# Changing a minibinder against a bacterial SCP2 domain-containing protein

Target, a bacterial SCP2 domain-containing protein: MTAATRAPSAQAWADAFAEASNTDPEIQAHGKYFTCSYLLDATERSYVVEVQSGRVTNVAVDPGPLDVAYDFAIRASAETWRGFGEPVPAPMFHGIWAATFQRDMRLEGKVLVLMQNLRCITRQIELLRVVGAPV

Starting minibinder: MEELLRRTIEAFRRGDMDEYDRLADELLRELGPDDGWNEEVEVDDDEIMTYREVARRLLDRMIREGRYQ

Predicted structure:
Amino acid sequence: MTAATRAPSAQAWADAFAEASNTDPEIQAHGKYFTCSYLLDATERSYVVEVQSGRVTNVAVDPGPLDVAYDFAIRASAETWRGFGEPVPAPMFHGIWAATFQRDMRLEGKVLVLMQNLRCITRQIELLRVVGAPV
Amino acid sequence: MEELLRRTIEAFRRGDMDEYDRLADELLRELGPDDGWNEEVEVDDDEIMTYREVARRLLDRMIREGRYQ
Repeated sequence: MTAATRAPSAQAWADAFAEASNTDPEIQAHGKYFTCSYLLDATERSYVVEVQSGRVTNVAVDPGPLDVAYDFAIRASAETWRGFGEPVPAPMFHGIWAATFQRDMRLEGKVLVLMQNLRCITRQIELLRVVGAPV
Repeated sequence: MEELLRRTIEAFRRGDMDEYDRLADELLRELGPDDGWNEEVEVDDDEIMTYREVARRLLDRMIREGRYQ
């Protein structure tokens, strides 16, 4: 297996992320109630991911401030996202929560929605290793 | 559930850490099905947590930083 192909544009990334999530066996097995929307904020690039019952229904690229609505945000520098999203990450980048506890990644928003979906969100973000960082 | 979250945040703000700890644990217990909470996830090379433990650390962080709704 070759290293995951990094997307050549933001829209190609959005499509690949949705496809990876929508075909992931773990999300299919555990995502019956995985319903939320969230912002992936990499500072100069952002995406809003909309999920309904375990399926990504939309990934909006760089939504404008008047057109953006989400339950919570995951924000970090592009550098942090790139380190986490490497196909073969360094040992200290094996989980997104290390980036939150030890680096500049921040969570903001509806705490209950985040906590209710934590397992599936964790798996979905791990797919960055296949799709590439959202930068 | 929103009322329990409000009470948890209020205990934190007034410095009642025993009450905060109790309410935060109660909040997480009420939030979701048990079968995923005991699954383990690697946080670091030498650190493995259950999802329950990750959730508690995230909750503590978001409340401490005022980044909640």

Nothing here comes from measurement: every structure and every effect on binding is predicted.

## Round 1: V41I, D44E, R61Q

Problem. Binder V41 grazes target T122, D44 rests on target M92 and hydrogen-bonds to Q102, and R61 bonds to the target's T100 backbone. How does predicted binding shift, if at all, with V41I, D44E and R61Q?

Solution. It shifts upward, and this variant becomes the incumbent, the design to beat. I41 additionally brushes target W97, E44 and Q61 keep the hydrogen bonds, and binder E65 gains a salt bridge to target R106. No single change can be credited.

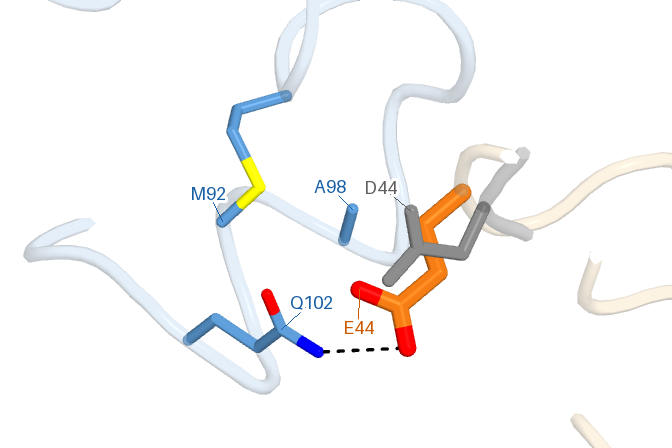
D44E beside target M92, A98 and Q102, with the old side chain gray, the new one orange and target residues blue. In every panel, a dashed line is a polar contact in that particular model; the text counts only contacts that most of the models share.

## Round 2: D45R, M49I, L58K, E65D

Problem. Binder D45 hydrogen-bonds to target H94, M49 grazes target F101, and E65 pairs with target R106. L58, in helix 4, lies against target W97, T100, F101 and L118. Do D45R, M49I, L58K and E65D make a weaker or stronger partner?

Solution. Far weaker, the prediction suggests, with no reliable placement on the target. Putting lysine's charge into a hydrophobic patch is a plausible cause, though it is not isolated.

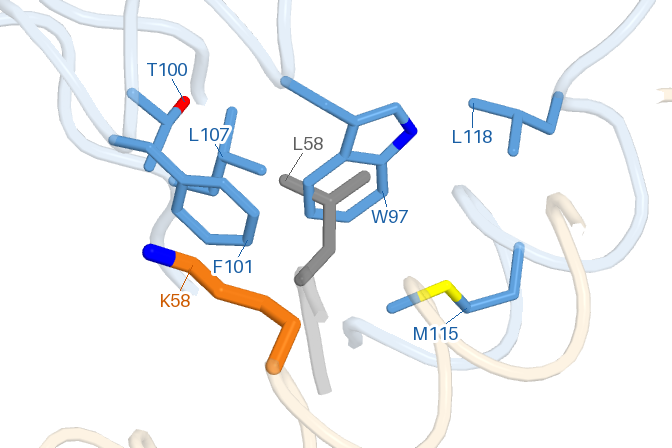
L58K among target W97, T100, F101 and L118.

## Round 3: E39D

Problem. Binder loop residue E39 forms a salt bridge with target R119. Does the E39D variant hold on more tightly?

Solution. Seemingly not; its predicted grip stays similar, and the incumbent stands. The shorter aspartate keeps the charge and the bridge, which probably explains the tie.

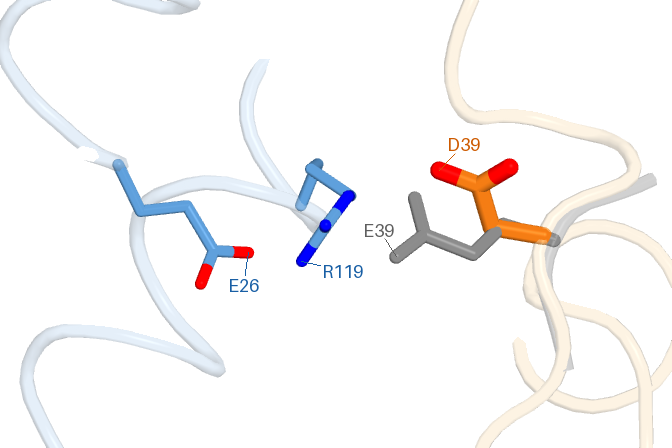
E39D near target E26 and R119.

## Round 4: L5F, G36W, E44D, Q61R

Problem. Binder L5, in helix 1, meets target V111 and L112, while G36, in helix 3, skims target R119. Binder E44 and Q61 bond to target Q102 and T100. Is the variant with L5F, G36W, E44D and Q61R stronger than the incumbent?

Solution. Yes, it is predicted stronger and carries forward. W36 spreads over target Q116, L118 and R119, F5 keeps leucine's partners, and the restored D44 and R61 keep the hydrogen bonds. Tryptophan's broad surface may help, but its share is unknown.

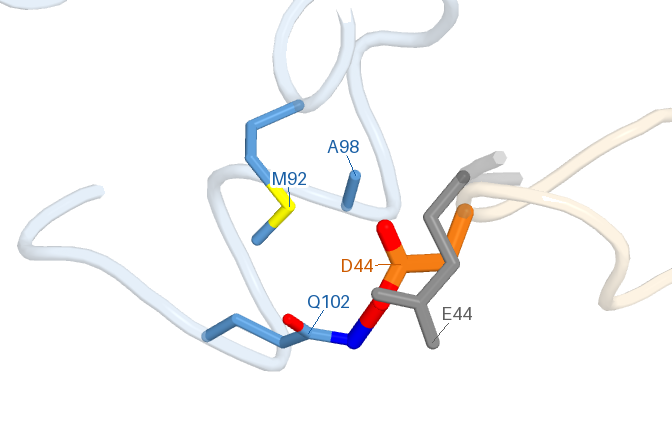
E44D beside target M92, A98 and Q102.

## Round 5: E42F, M49E, R57A, R61K

Problem. Binder E42 brushes target H94 and G95. Target F101 touches binder M49 lightly and R57 more fully, and binder R61 bonds to target T100. Do E42F, M49E, R57A and R61K give a stronger binder?

Solution. No, it is predicted to be far weaker. The pose shifts: E49 and A57 leave the target, F42 grazes target R119, and K61 trades its bond for contact with target F101. Binder W36 and E39 lose their hold on R119, so the damage appears widespread.

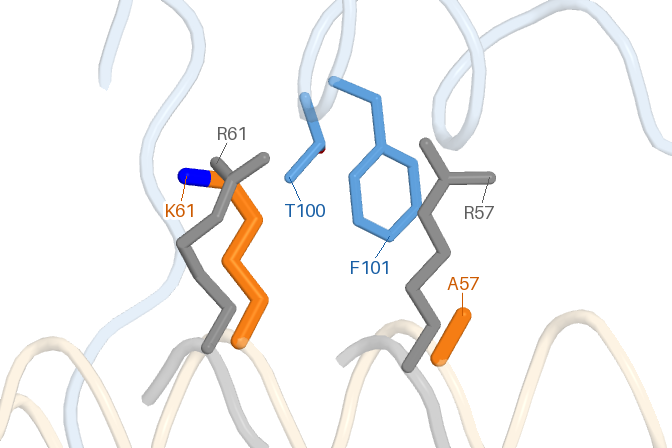
R61K and R57A near target T100 and F101.

## Round 6: F5L, L31M, E39L, A55I

Problem. Binder F5 and L31 together cover target V111, L112, M115 and Q116. E39 pairs with target R119, and A55 skims target M115 and L118. Which way, if any, do F5L, L31M, E39L and A55I move binding?

Solution. Predicted binding moves sharply downward, and no dependable pose emerges. Crowding along this helical stretch of the target is conceivable, but there are no contacts to confirm it.

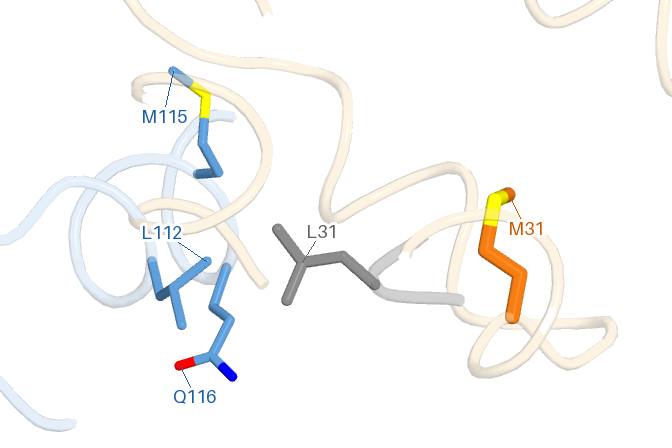
L31M near target L112, M115 and Q116, with the variant laid onto the earlier design's pose.

## Round 7: D21N, W36P, D44G, R67N

Problem. Binder D21 has no lasting contact, W36 covers target Q116, L118 and R119, and D44 bonds to target Q102. Loop residue R67 meets target E108 and G109, near the like-charged R106. Do D21N, W36P, D44G and R67N weaken or strengthen the partnership?

Solution. They weaken it greatly in the prediction. P36 loses the target and G44 loses the hydrogen bond, while N67 keeps the packing and backbone bond. The missing tryptophan surface is a likely contributor, and proline may also strain helix 3.

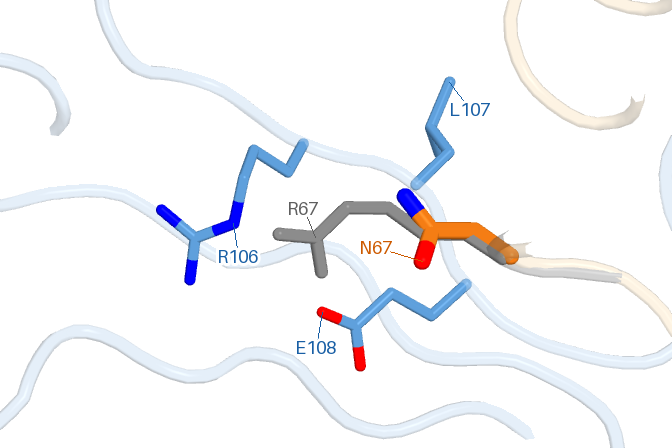
R67N beside target R106, L107 and E108.

## Round 8: W36E, E39R, L58F, R67F

Problem. Binder W36 and E39 both engage target R119, L58 sits in the target's W97 patch, and R67 leans on target E108. Do W36E, E39R, L58F and R67F tighten the hold?

Solution. Seemingly not; the modelled grip loosens greatly. E36 only skims target H30 and R119. R39 pairs with target E26 but brings positive charge beside R119, while both phenylalanines stay engaged. Lost packing and charge repulsion could each contribute.

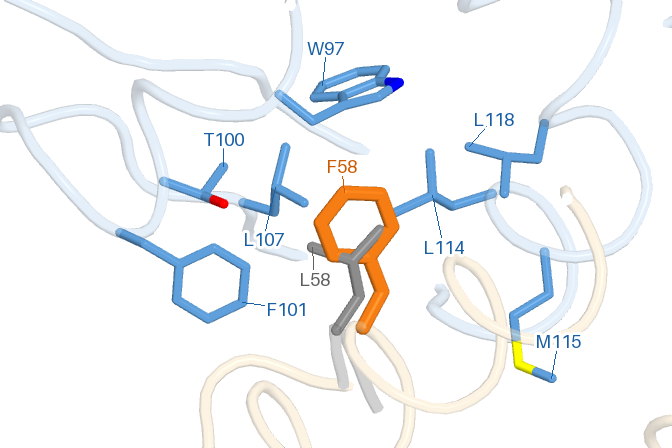
L58F among target W97, T100, L107 and L118.

## Round 9: D44N

Problem. Binder D44, in strand 1, hydrogen-bonds to target Q102. Is the D44N variant stronger than the incumbent?

Solution. No, it is predicted equivalent and is not kept. N44 makes the same bond, and binder V43 gains contact with target F101. The negative charge seems dispensable.

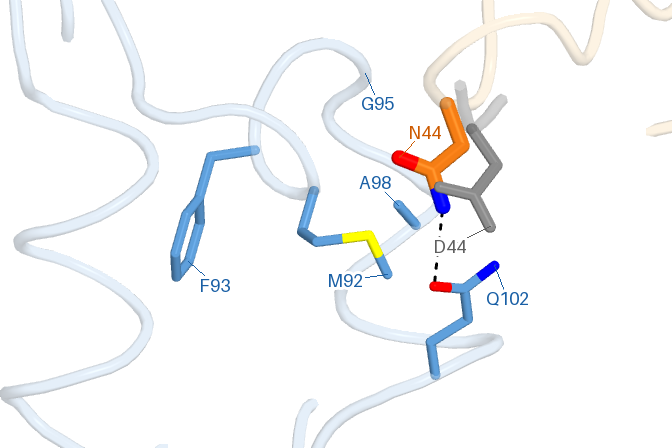
D44N near target M92, A98 and Q102.

## Round 10: F5L, W36P, E40Y, L59F

Problem. Binder F5 rests on target V111 and L112, and W36 on target Q116, L118 and R119. E40 has no stable contact, and L59 grazes target V111 and M115. Do F5L, W36P, E40Y and L59F make a stronger binder?

Solution. No, the prediction is a weaker one. L5 keeps its partners, Y40 stays unengaged and F59 settles on target V111, but P36 merely brushes target R119. Again, a loss accompanies removal of the tryptophan.

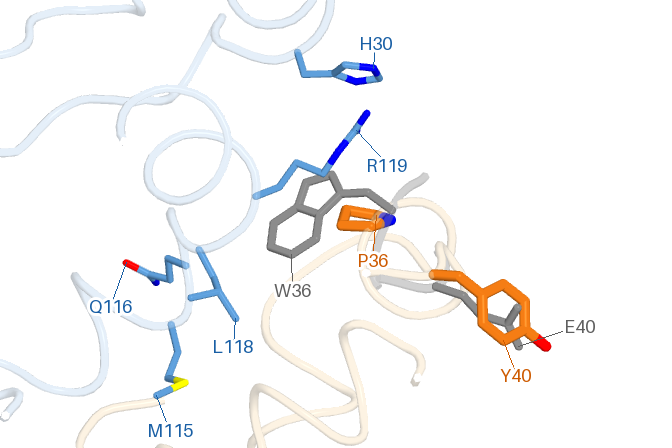
W36P and E40Y with target Q116, L118 and R119.

## Round 11: E47R

Problem. Binder E47, in strand 2, lightly touches target Q102. How does binding shift, if at all, with E47R?

Solution. Predicted binding hardly shifts, so the incumbent stays. R47 has no lasting contact, though binder V43 and M49 gain packing on target F101. The position is probably too peripheral for charge to matter.

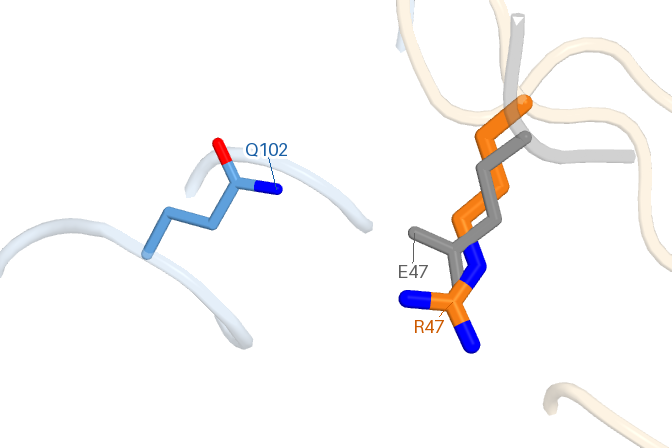
E47R near target Q102.

## Round 12: D44G

Problem. Binder D44 still bonds to target Q102. Is the D44G variant a weaker or stronger partner?

Solution. Apparently neither, as modelled, and D44 stays. Glycine only grazes target A98 and Q102, so the bond seems to add little. This points to the other changes in round 7 as the source of that loss.

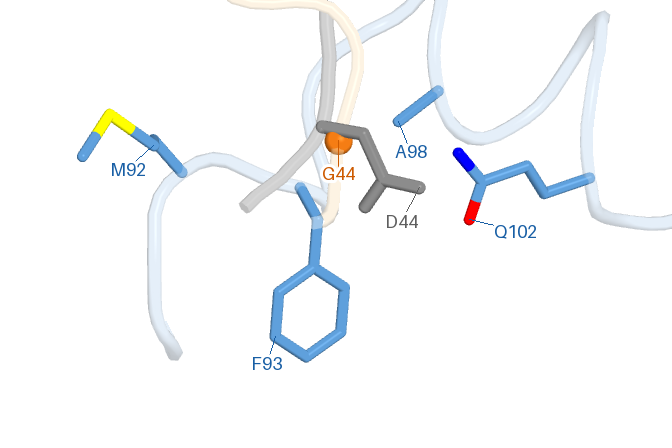
D44G near target M92, A98 and Q102.

## Round 13: L31D, E47D, A55G

Problem. Binder L31, in helix 2, lies against target L112, M115 and Q116. E47 skims target Q102, and A55 skims target M115 and L118. Does the variant with L31D, E47D and A55G hold more tightly?

Solution. Seemingly not; its predicted grip loosens. D31 and D47 disengage, while G55 keeps its faint contacts. Aspartate probably suits leucine's largely nonpolar site poorly, and glycine may destabilize helix 4.

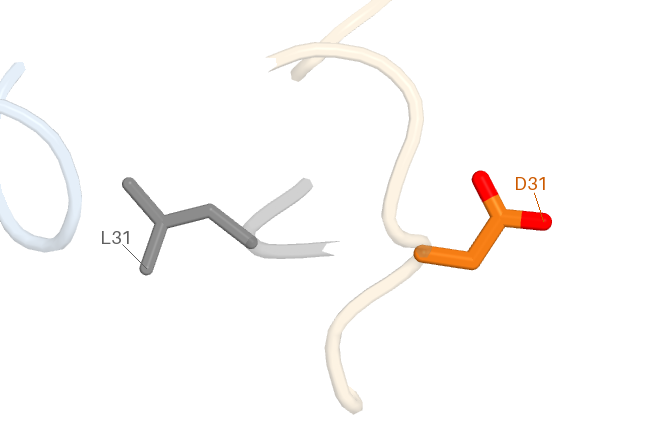
L31D, with the old binder laid onto the new pose and no target residue close enough to draw.

## Round 14: E2F, D44L, Y51E, M62Y

Problem. Binder E2 brushes target L112, and D44 bonds to target Q102. In helix 4, Y51 covers target L118, R119 and T122, while M62 nestles among target L107, E108, V111 and L114. Do E2F, D44L, Y51E and M62Y beat the incumbent?

Solution. No, predicted binding is far weaker, and the placement is uncertain. Losing the ring at 51 and forcing one into methionine's niche are both plausible causes.

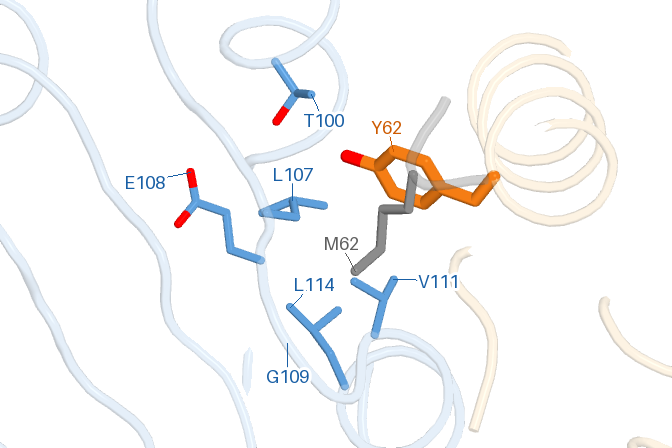
M62Y among target L107, E108, V111 and L114.

## Round 15: L59Y

Problem. Binder L59, in helix 4, just reaches target V111 and M115. Is the L59Y variant a stronger binder?

Solution. No, it is expected to bind about as well, and is not kept. Y59 presses on target V111, but binder M1 and E39 lose packing on target L112 and R119, perhaps offsetting that gain.

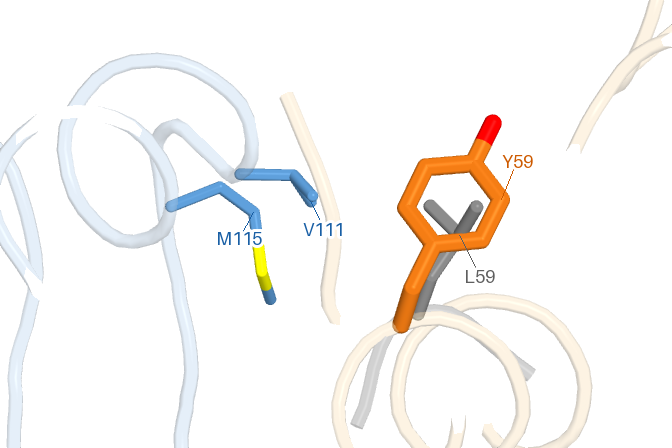
L59Y beside target V111 and M115.

## Round 16: F5V, R61F, R67T, Y68S

Problem. Binder F5 covers target V111 and L112. R61 and R67 bond to the target's backbone at T100 and G109, and binder Y68 grazes target G109 and V111. How do F5V, R61F, R67T and Y68S shift binding, if at all?

Solution. Computed binding falls steeply. V5 scarcely reaches target L112, F61 packs against target T100 and F101 without the bond, and T67 and S68 disengage. Several losses probably add up.

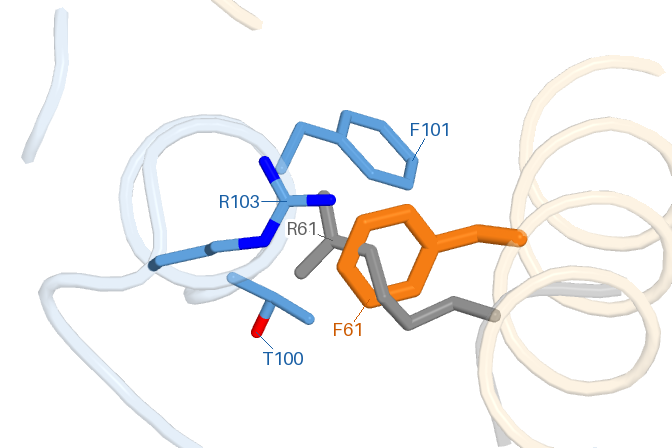
R61F near target T100, F101 and R103.

## Round 17: R57F

Problem. Binder R57, in helix 4, lies against target F101. Does R57F make a weaker or stronger partner?

Solution. Neither, by prediction, so R57 remains. F57 contacts the same ring, suggesting that arginine already supplies enough packing surface.

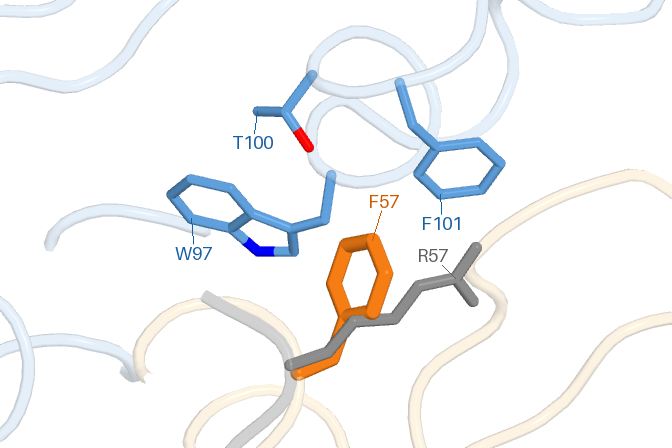
R57F beside target W97, T100 and F101.

## Round 18: G32K

Problem. Binder G32, in the loop after helix 2, has no persistent target contact. Does the G32K variant hold on more tightly?

Solution. Seemingly yes, in the prediction, and it becomes the incumbent. K32 rests on target Q116. Binder W37 gains contact with target M115, and binder W36 and D44 gain hydrogen bonds to target R119 and M92. These gains apparently outweigh the loss of binder E39's salt bridge and L31's contact with Q116.

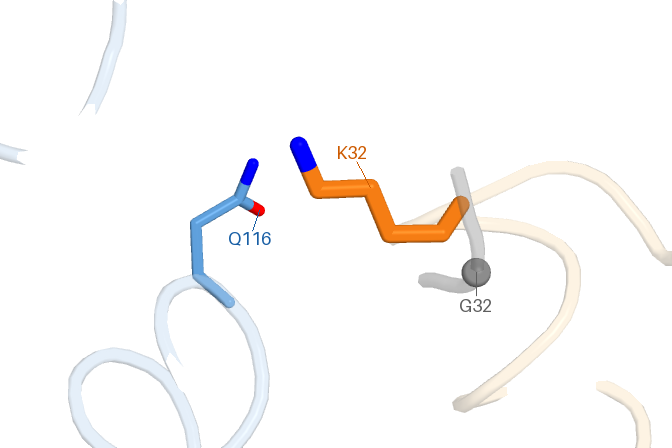
G32K beside target Q116.

## What this target wants

The best design carries L5F, G32K, G36W and V41I. It is predicted to bind far better than the start, with a confidently modelled interface.

Final sequence: MEELFRRTIEAFRRGDMDEYDRLADELLRELKPDDWWNEEIEVDDDEIMTYREVARRLLDRMIREGRYQ

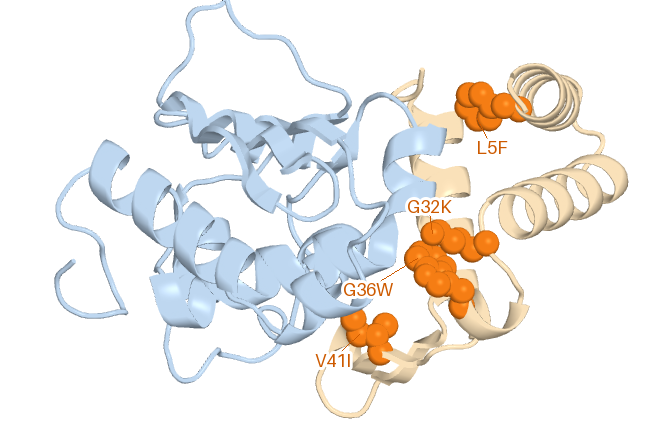
The final complex, with the target pale blue, the binder pale orange and side chains that differ from the start as orange spheres.

The predictions favor hydrophobic cover for the target's helices. Binder L58 and M62 fill the patch around target W97, L107 and L114, while binder F5 and L31 cover target V111, L112 and M115. Aromatic binder W36 and Y51 lie on target L118 and R119. Lysine at binder 32, reaching target Q116, is the only gain traced to a single change. Binder R61 and R67 add hydrogen bonds to the target's backbone.

Binder positions 44, 47, 57 and 59 tolerate the single changes tried, and 39 accepts either acid. The predictions disfavor variants that remove W36, put charge at 31, 51 or 58, or enlarge M62, although each warning rests on changes made in combination.